Biochemist: The target is a MarR family transcriptional regulator from Bacillota: MNTELIKGADTISMFCRLNINMKKDLPIRSSEMGLLILINQSDKLVTPVIAADFFKVKKPMITAMVSNLIRQGYIDKIPSQEDKRSFSLHLTEKASQLVEDTFSEYMKTLELLRNKLGDLDFGKLIALLEKSNSILLEEKSNG

The starting nanobody, numbered sequentially along its chain, is: DVQLVESGGGLVQPGGSLRLSCAASESLSRIPYMAWYRQGPGEQRELVAVIYSSGSTAYADSVKGRFTISRDNAKNMVYLLMSNLRPEDTAVYYCNRKARTPWGQGTQVTVSS

A model of the two together, with the target as the first chain:
């Protein structure tokens, strides 16, 4: 029982380290990279409220991240048509290149796993991770 | 890899109108974000207008109310309708899906009296 949980913790930790080490020399924090990826992949306007909801964090944390990314030349703000205090977030050329390089490496890793595990086992892995994330999100809101 | 070709630029008098076109080699429905940028003489490239696959749009303050971005998914085209043009709108205009290199050739817009 405890041996199985210890193995699980070690396995998850190793998996995360292997994926993070693919781009360990990033010029920004991992959370900030996540925000750039969200902006890159979104099919809708991304506002600080939307980003805060997506990452399940408070808006002041997103505001600090946005300020840092603007200062470093990764994000532009465009004011809303109807509410000047509302704005959408957009990648600069600098950020777009960084995201494309980083995202491409993550996609290569996922494709390698799919090819080596096979479609069935890879699908099971992703499904279990989705289920696990849902459980953890629900427990966080109850705690 | 998506190829984007800009066209529709030209010489126009102040107050005039132009419609720029951006032809995409891939289905626009799979491209969540399309934008027009411009680069004036000696200036950095700046974001002008954005359209998302959802239909949402955003505009730089300098062009708001004068420019309209639109998309036609059936034709794989993105458009920028420019009205009430001013000399400061003179630039090479580019479309891009997320400010990625390499940029296309662009299309020149010249507004001169």
């Amino acid at each position: 029982m405890n041996t199985e949980l210890i193995k699980g913790a070690d396995t998850i930790s190793m998996f995360c380290r292997l994926n993070i080490n693919m781009k360990k020399d990033l010029p920004i924090r991992s959370s900030e990279m996540g925000l750039l990826i969200l902006i890159n992949q979104s099919d809708k306007l991304v506002t600080p409220v939307i980003a805060a909801d997506f990452f399940k964090v408070k808006k002041p944390m997103i505001t600090a991240m946005v300020s840092n990314l603007i200062r470093q030349g990764y994000i532009d703000k465009i004011p809303s048509q109807e509410d000047k205090r509302s704005f959408s977030l957009h990648l600069t050329e600098k950020a777009s290149q960084l995201v494309e390089d980083t995202f491409s490496e993550y996609m290569k890793t996922l494709e390698l796993l799919r090819n080596k595990l096979g479609d069935l086992d890879f699908g099971k892995l992703i499904a279990l991770l989705e289920k696990s994330n849902s459980i953890l999100l629900e427990e966080k809101s109850n705690g | 890899d998506v190829q984007l070709v800009e066209s529709g630029g030209g010489l126009v008098q102040p107050g005039g109108s132009l419609r720029l076109s951006c032809a995409a080699s891939e289905s626009l429905s799979r491209i969540p974000y399309m934008a027009w940028y411009r680069q004036g003489p000696g200036e950095q490239r700046e974001l002008v207008a954005v359209i998302y696959s959802s239909g949402s749009t955003a505009y730089a303050d300098s062009v708001k109310g004068r420019f309209t971005i639109s998309r036609d998914n059936a034709k794989n085209m993105v458009y920028l309708l420019m009205s009430n043009l001013r000399p400061e709108d003179t630039a090479v205009y580019y479309c891009n899906r997320k400010a990625r290199t390499p940029w296309g050739q662009g299309t020149q817009v010249t507004v001169s009296s």

Structural biologist: Every structure and outcome here is a model's prediction, and none is a laboratory measurement.

Biochemist: What does Y52H do in the nanobody's CDR2?

Structural biologist: Tyr52 rests against the target's Asp43, Lys44, Leu45 and His90. The edit is predicted to be tolerated, without gain, so the baseline stays. Histidine hydrogen-bonds to the Asp43 backbone but gives up Leu45 and His90, and contacts shift nearby, apparently an even trade.

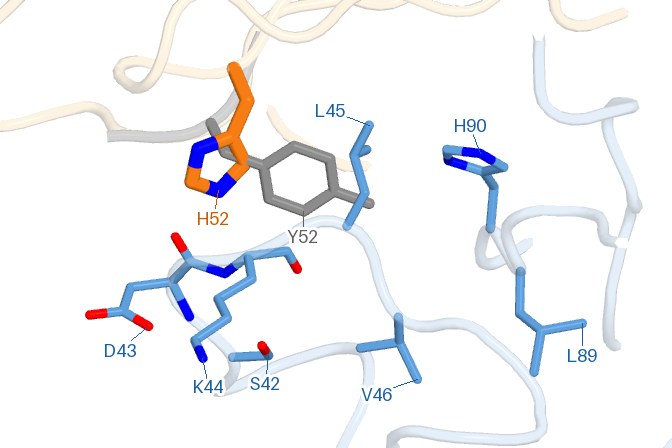
Y52H, with the old side chain gray, the new one orange and target residues blue, including Asp43, Lys44, Leu45 and His90. In every panel, a dashed line is a polar contact in that particular model; the text goes by what most predictions agree on, which may be fewer bonds.

Biochemist: And V50G+Y59R, also in CDR2?

Structural biologist: Val50 touches the target's His90, and Tyr59 its Gln81. The pair is disfavored by the calculation and dropped. The model cannot place this binder reliably. Lost packing could be responsible, but neither edit can be singled out.

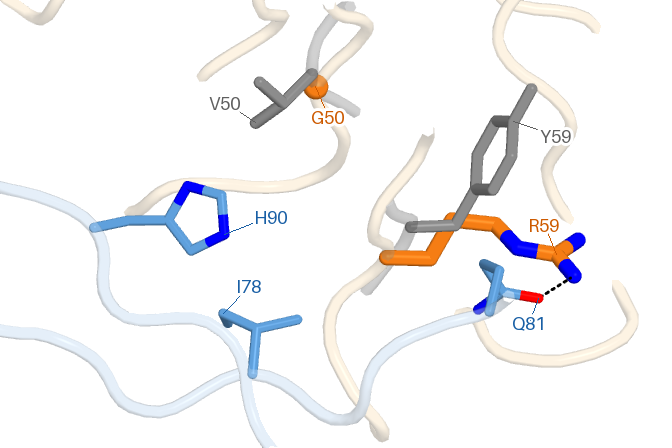
V50G+Y59R with target Ile78, Gln81 and His90.

Biochemist: What about A99N in CDR3?

Structural biologist: Ala99 sits against Glu93 on a target helix. The candidate is about as likely to bind, by the model, and we keep alanine. Asparagine also reaches the target's Thr92, suggesting spare room but little reward for filling it.

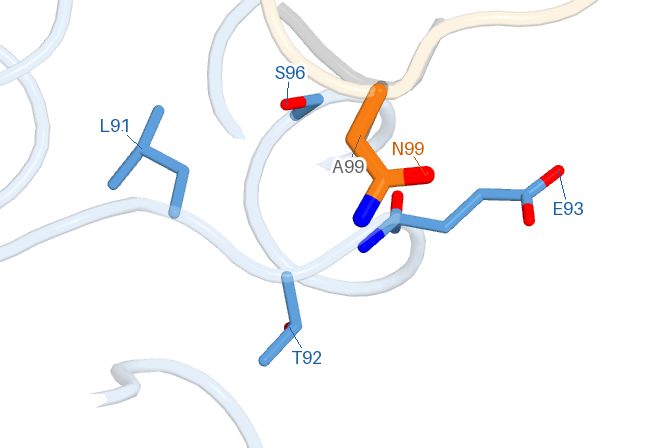
A99N with target Thr92, Glu93 and Ser96.

Biochemist: And A99G at the same position?

Structural biologist: That removes the methyl group touching Glu93. It is predicted to be damaging, so alanine stays. No dependable binding arrangement emerges. Since asparagine is accepted, the position probably needs some side chain, for packing or to restrain the loop.

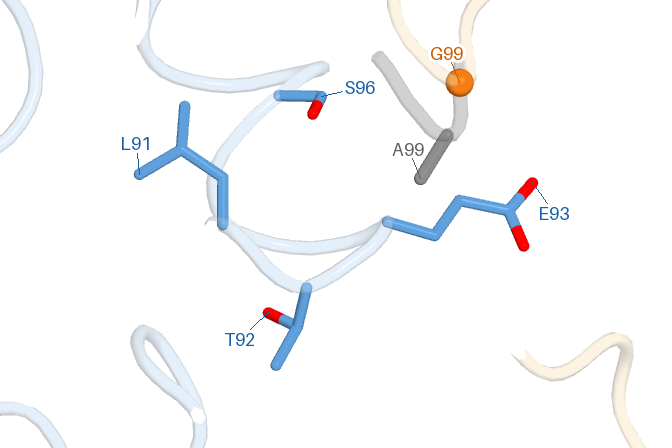
A99G with target Thr92, Glu93 and Ser96.

Biochemist: How does T101D fare, further along CDR3?

Structural biologist: Thr101 hydrogen-bonds to the target's Gln97. With aspartate, the nanobody is less likely to bind, by the model, and the edit is discarded. Its placement is uncertain, but a negative charge plausibly clashes with a helix carrying Glu93 and Glu100.

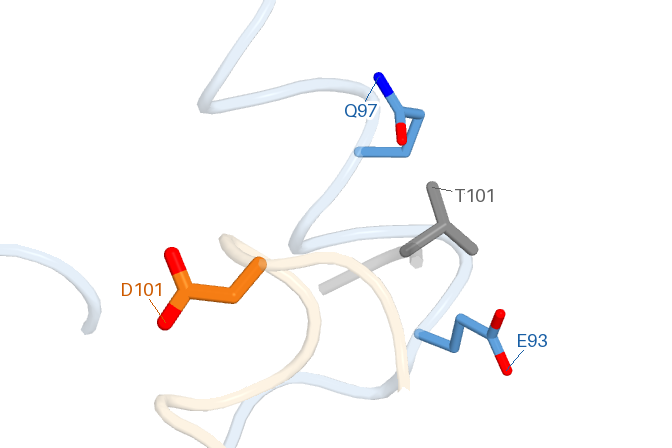
T101D laid onto the earlier design's pose, with target Glu93 and Gln97.

Biochemist: Back in CDR2, what about S56L?

Structural biologist: Ser56 lies against Leu45 in a target loop. The calculation disfavors leucine, so we keep serine. Pairing leucines sounds attractive, yet the model finds no convincing docking. Perhaps the bulky, nonpolar side chain fits poorly here.

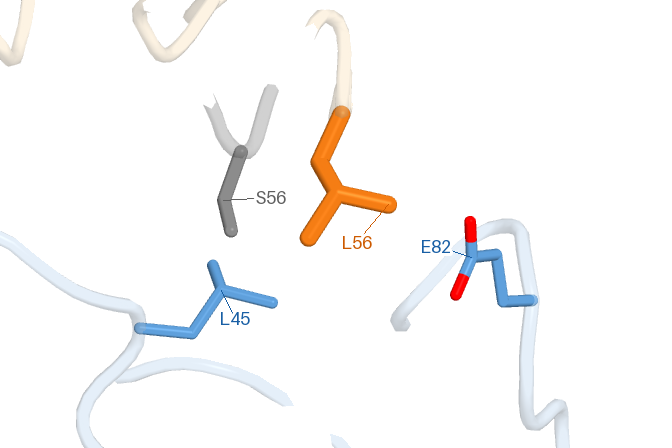
S56L with target Leu45 and Glu82.

Biochemist: What happens with Y33Q+S54R?

Structural biologist: Tyr33 in CDR1 hydrogen-bonds to the target's His90, and Ser54 in CDR2 to its Asp43 backbone. Together the edits are predicted to be advantageous, and this becomes the baseline. Gln33 hydrogen-bonds to the target backbone at Ile39, Asn40 and Ser42. Arg54 forms a salt bridge and a backbone hydrogen bond with Asp43, and leans on Lys44. The binder's Val50 and Tyr52 stop packing against His90. A better polar match to the loop probably outweighs that loss, though the credit cannot be divided.

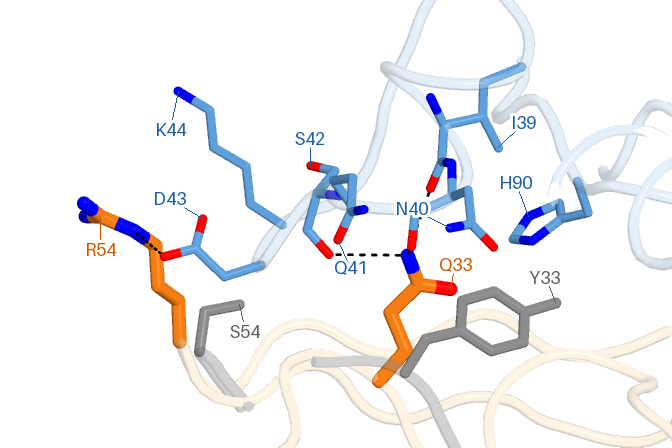
Y33Q+S54R with target Ile39, Asn40, Ser42, Asp43, Lys44 and His90.

Biochemist: On that baseline, what does A58G do?

Structural biologist: Ala58 in CDR2 meets Ile78 on a target strand. The edit is disfavored by the calculation and left behind. Glycine only grazes Ile78 and Pro79, and the binder's Lys64 loses the target's Gln81. The methyl group seems to help seat this edge of the interface.

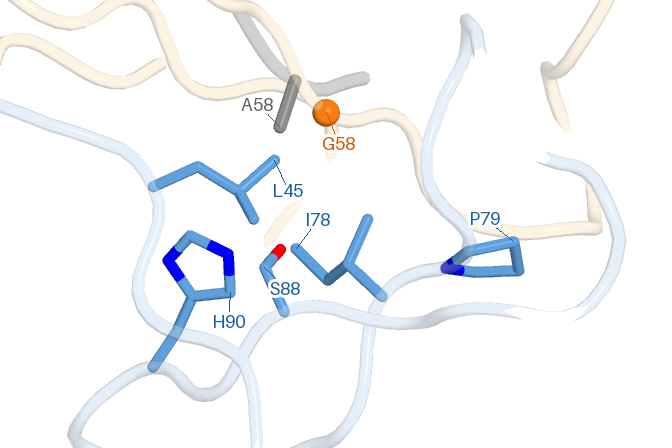
A58G with target Leu45, Ile78 and Pro79.

Biochemist: And Y52T?

Structural biologist: Tyr52 now lies along the target's Asp43, Lys44 and Leu45 and hydrogen-bonds to His90. Threonine makes the nanobody more likely to bind, by the model, and is carried forward. It keeps the loop packing without that hydrogen bond, while the binder's Val50 regains His90. Gln33 trades its bonds to Ile39 and Asn40 for the Lys44 backbone, and Arg54 loses its backbone bond. A compact side chain may let the surfaces settle together. Unlike histidine on the earlier baseline, it also retains Leu45.

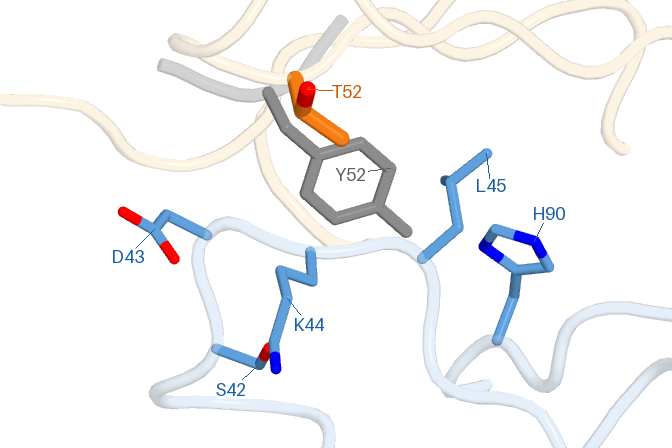
Y52T with target Asp43, Lys44, Leu45 and His90.

Biochemist: What about K98N in CDR3?

Structural biologist: Lys98 touches the target's Asn40 and hydrogen-bonds to its backbone, while its own backbone bonds to Ser96. The edit is favored by the calculation and joins the baseline. Asn98 keeps those bonds and adds one to the Asn40 side chain, so a short amide likely suits this spot better. Elsewhere, the binder's Thr52 bonds to the Asp43 backbone, Pro32 meets Gln41, and Arg100 packs against Glu100.

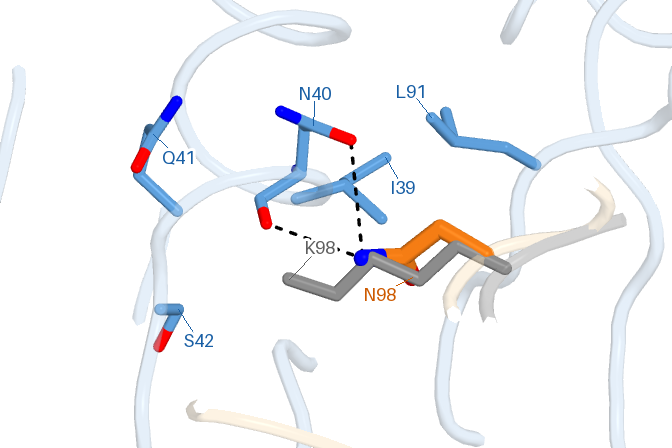
K98N with target Ile39, Asn40 and Gln41.

Biochemist: Does S29A in CDR1 matter?

Structural biologist: Ser29 has no lasting contact with the target. Alanine is predicted to be tolerated, with no benefit, and is not adopted. It stays clear of the target too, which probably explains the result, although the binder's Arg100 loses its packing against Glu100.

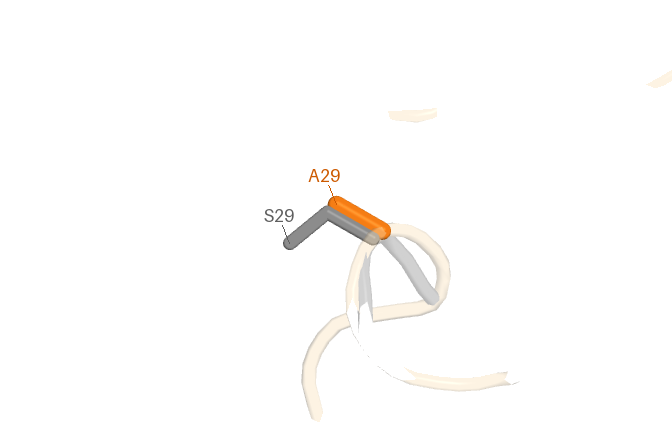
S29A, with no target residue close enough to draw.

Biochemist: What of T57I+T101D?

Structural biologist: Thr57 in CDR2 just brushes the target's Leu45, while Thr101 touches Glu93 and hydrogen-bonds to Gln97. This candidate is far less likely to bind, by the model, and is rejected. Ile57 only skims Leu45 and Gln81. Asp101 loses steady contact, and the binder's Asn98 loses its bonds to Asn40. Repulsion from the acidic helix is a reasonable suspect, since T101D is disfavored alone, but isoleucine's share is unknown.

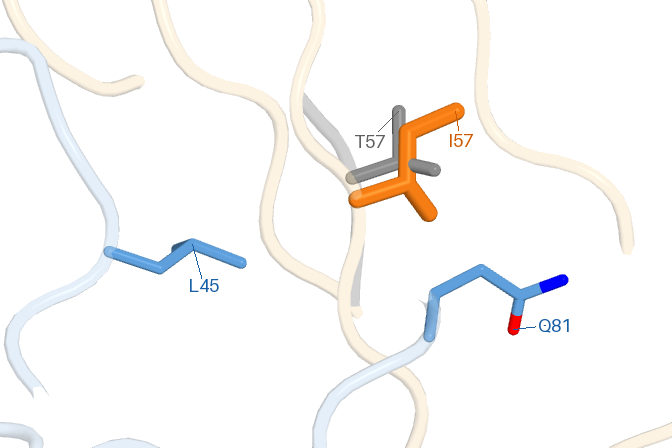
T57I with target Leu45 and Gln81.

Biochemist: And P32K in CDR1?

Structural biologist: Pro32 rests on the target's Gln41 and Asp43. The calculation neither favors nor disfavors lysine, so proline remains. Lys32 touches Ser42 and Asp43 without forming a salt bridge, which may be why the charge brings nothing.

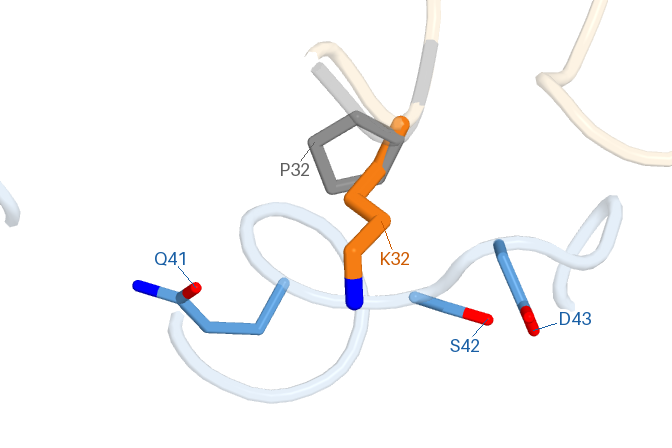
P32K with target Gln41, Ser42 and Asp43.

Biochemist: How about S56E?

Structural biologist: Ser56 still sits against the target's Leu45. Glutamate is predicted to be tolerated, leaving the baseline unchanged. It keeps that contact and hydrogen-bonds to the Leu45 backbone, and the binder's Arg54 no longer sits close to the like-charged Lys44. Those contacts do not explain the lack of gain.

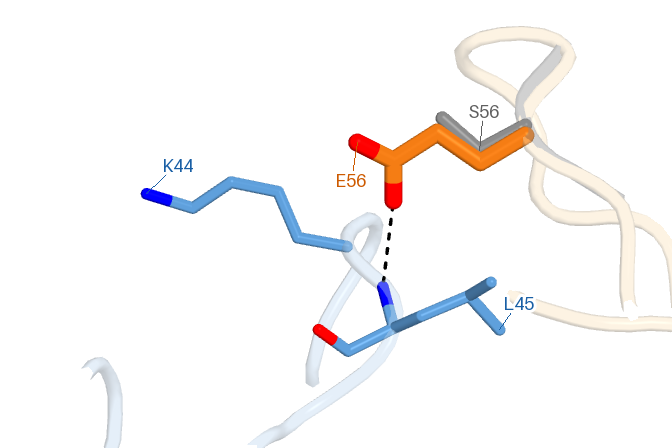
S56E with target Lys44 and Leu45.

Biochemist: What does S53T do in CDR2?

Structural biologist: Ser53 makes only glancing contact with the target's Asp43. Binding is about equally likely, by the model, and serine stays. Threonine is just as peripheral, so its extra methyl presumably has little to grip.

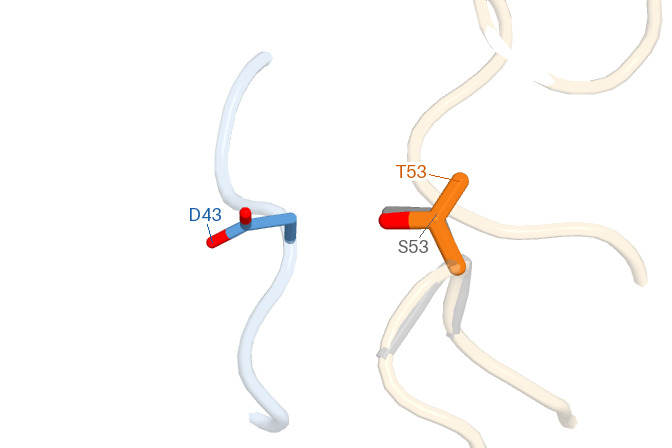
S53T with target Asp43.

Biochemist: And S56T?

Structural biologist: This again replaces the serine beside the target's Leu45. The calculation shows no preference, so the baseline stands. Threonine keeps the contact, though the binder's Ala58, which by now also touches Leu45, loses it. Polar residues seem acceptable at 56, whereas leucine is disfavored, albeit on an earlier baseline.

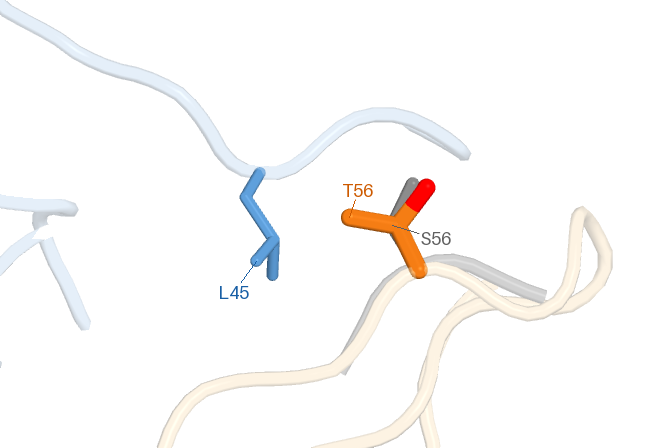
S56T with target Leu45.

Biochemist: Which design comes out best overall?

Structural biologist: The one carrying Y33Q+Y52T+S54R+K98N. It is far more likely to bind than the start, by the model, although the predicted interface is only moderately confident. Its sequence is: DVQLVESGGGLVQPGGSLRLSCAASESLSRIPQMAWYRQGPGEQRELVAVITSRGSTAYADSVKGRFTISRDNAKNMVYLLMSNLRPEDTAVYYCNRNARTPWGQGTQVTVSS

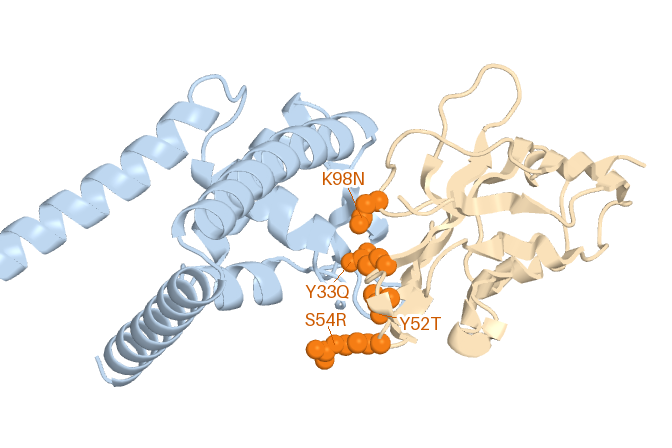
The final complex, with the target pale blue, the binder pale orange and side chains that differ from the start as orange spheres.

Biochemist: So what does this target want from a binder?

Structural biologist: The predictions favor polar partners for the target's stretch from Asn40 to Leu45. That means a short amide at binder position 98 for Asn40 and a compact threonine at 52 against the loop. Gln33, bonding to the loop's backbone, and Arg54, pairing with Asp43, are supported as a pair.

On the target's acidic helix, the modelled interface uses the binder's Arg100 against Glu100, Thr101 against Gln97, and Ala99 and Trp103 against Glu93. The binder's Leu47 and Val50 supply nonpolar packing on His90, with Leu47 also covering Ile78. Arg100, Trp103 and Leu47 are never varied, so their importance is inferred from contacts alone.

The edits tried at 29, 32 and 53 make little predicted difference, as do polar replacements at 56. The predictions favor avoiding glycine at 58 or 99, leucine at 56, the V50G+Y59R combination, and aspartate at 101 beside the target's glutamates.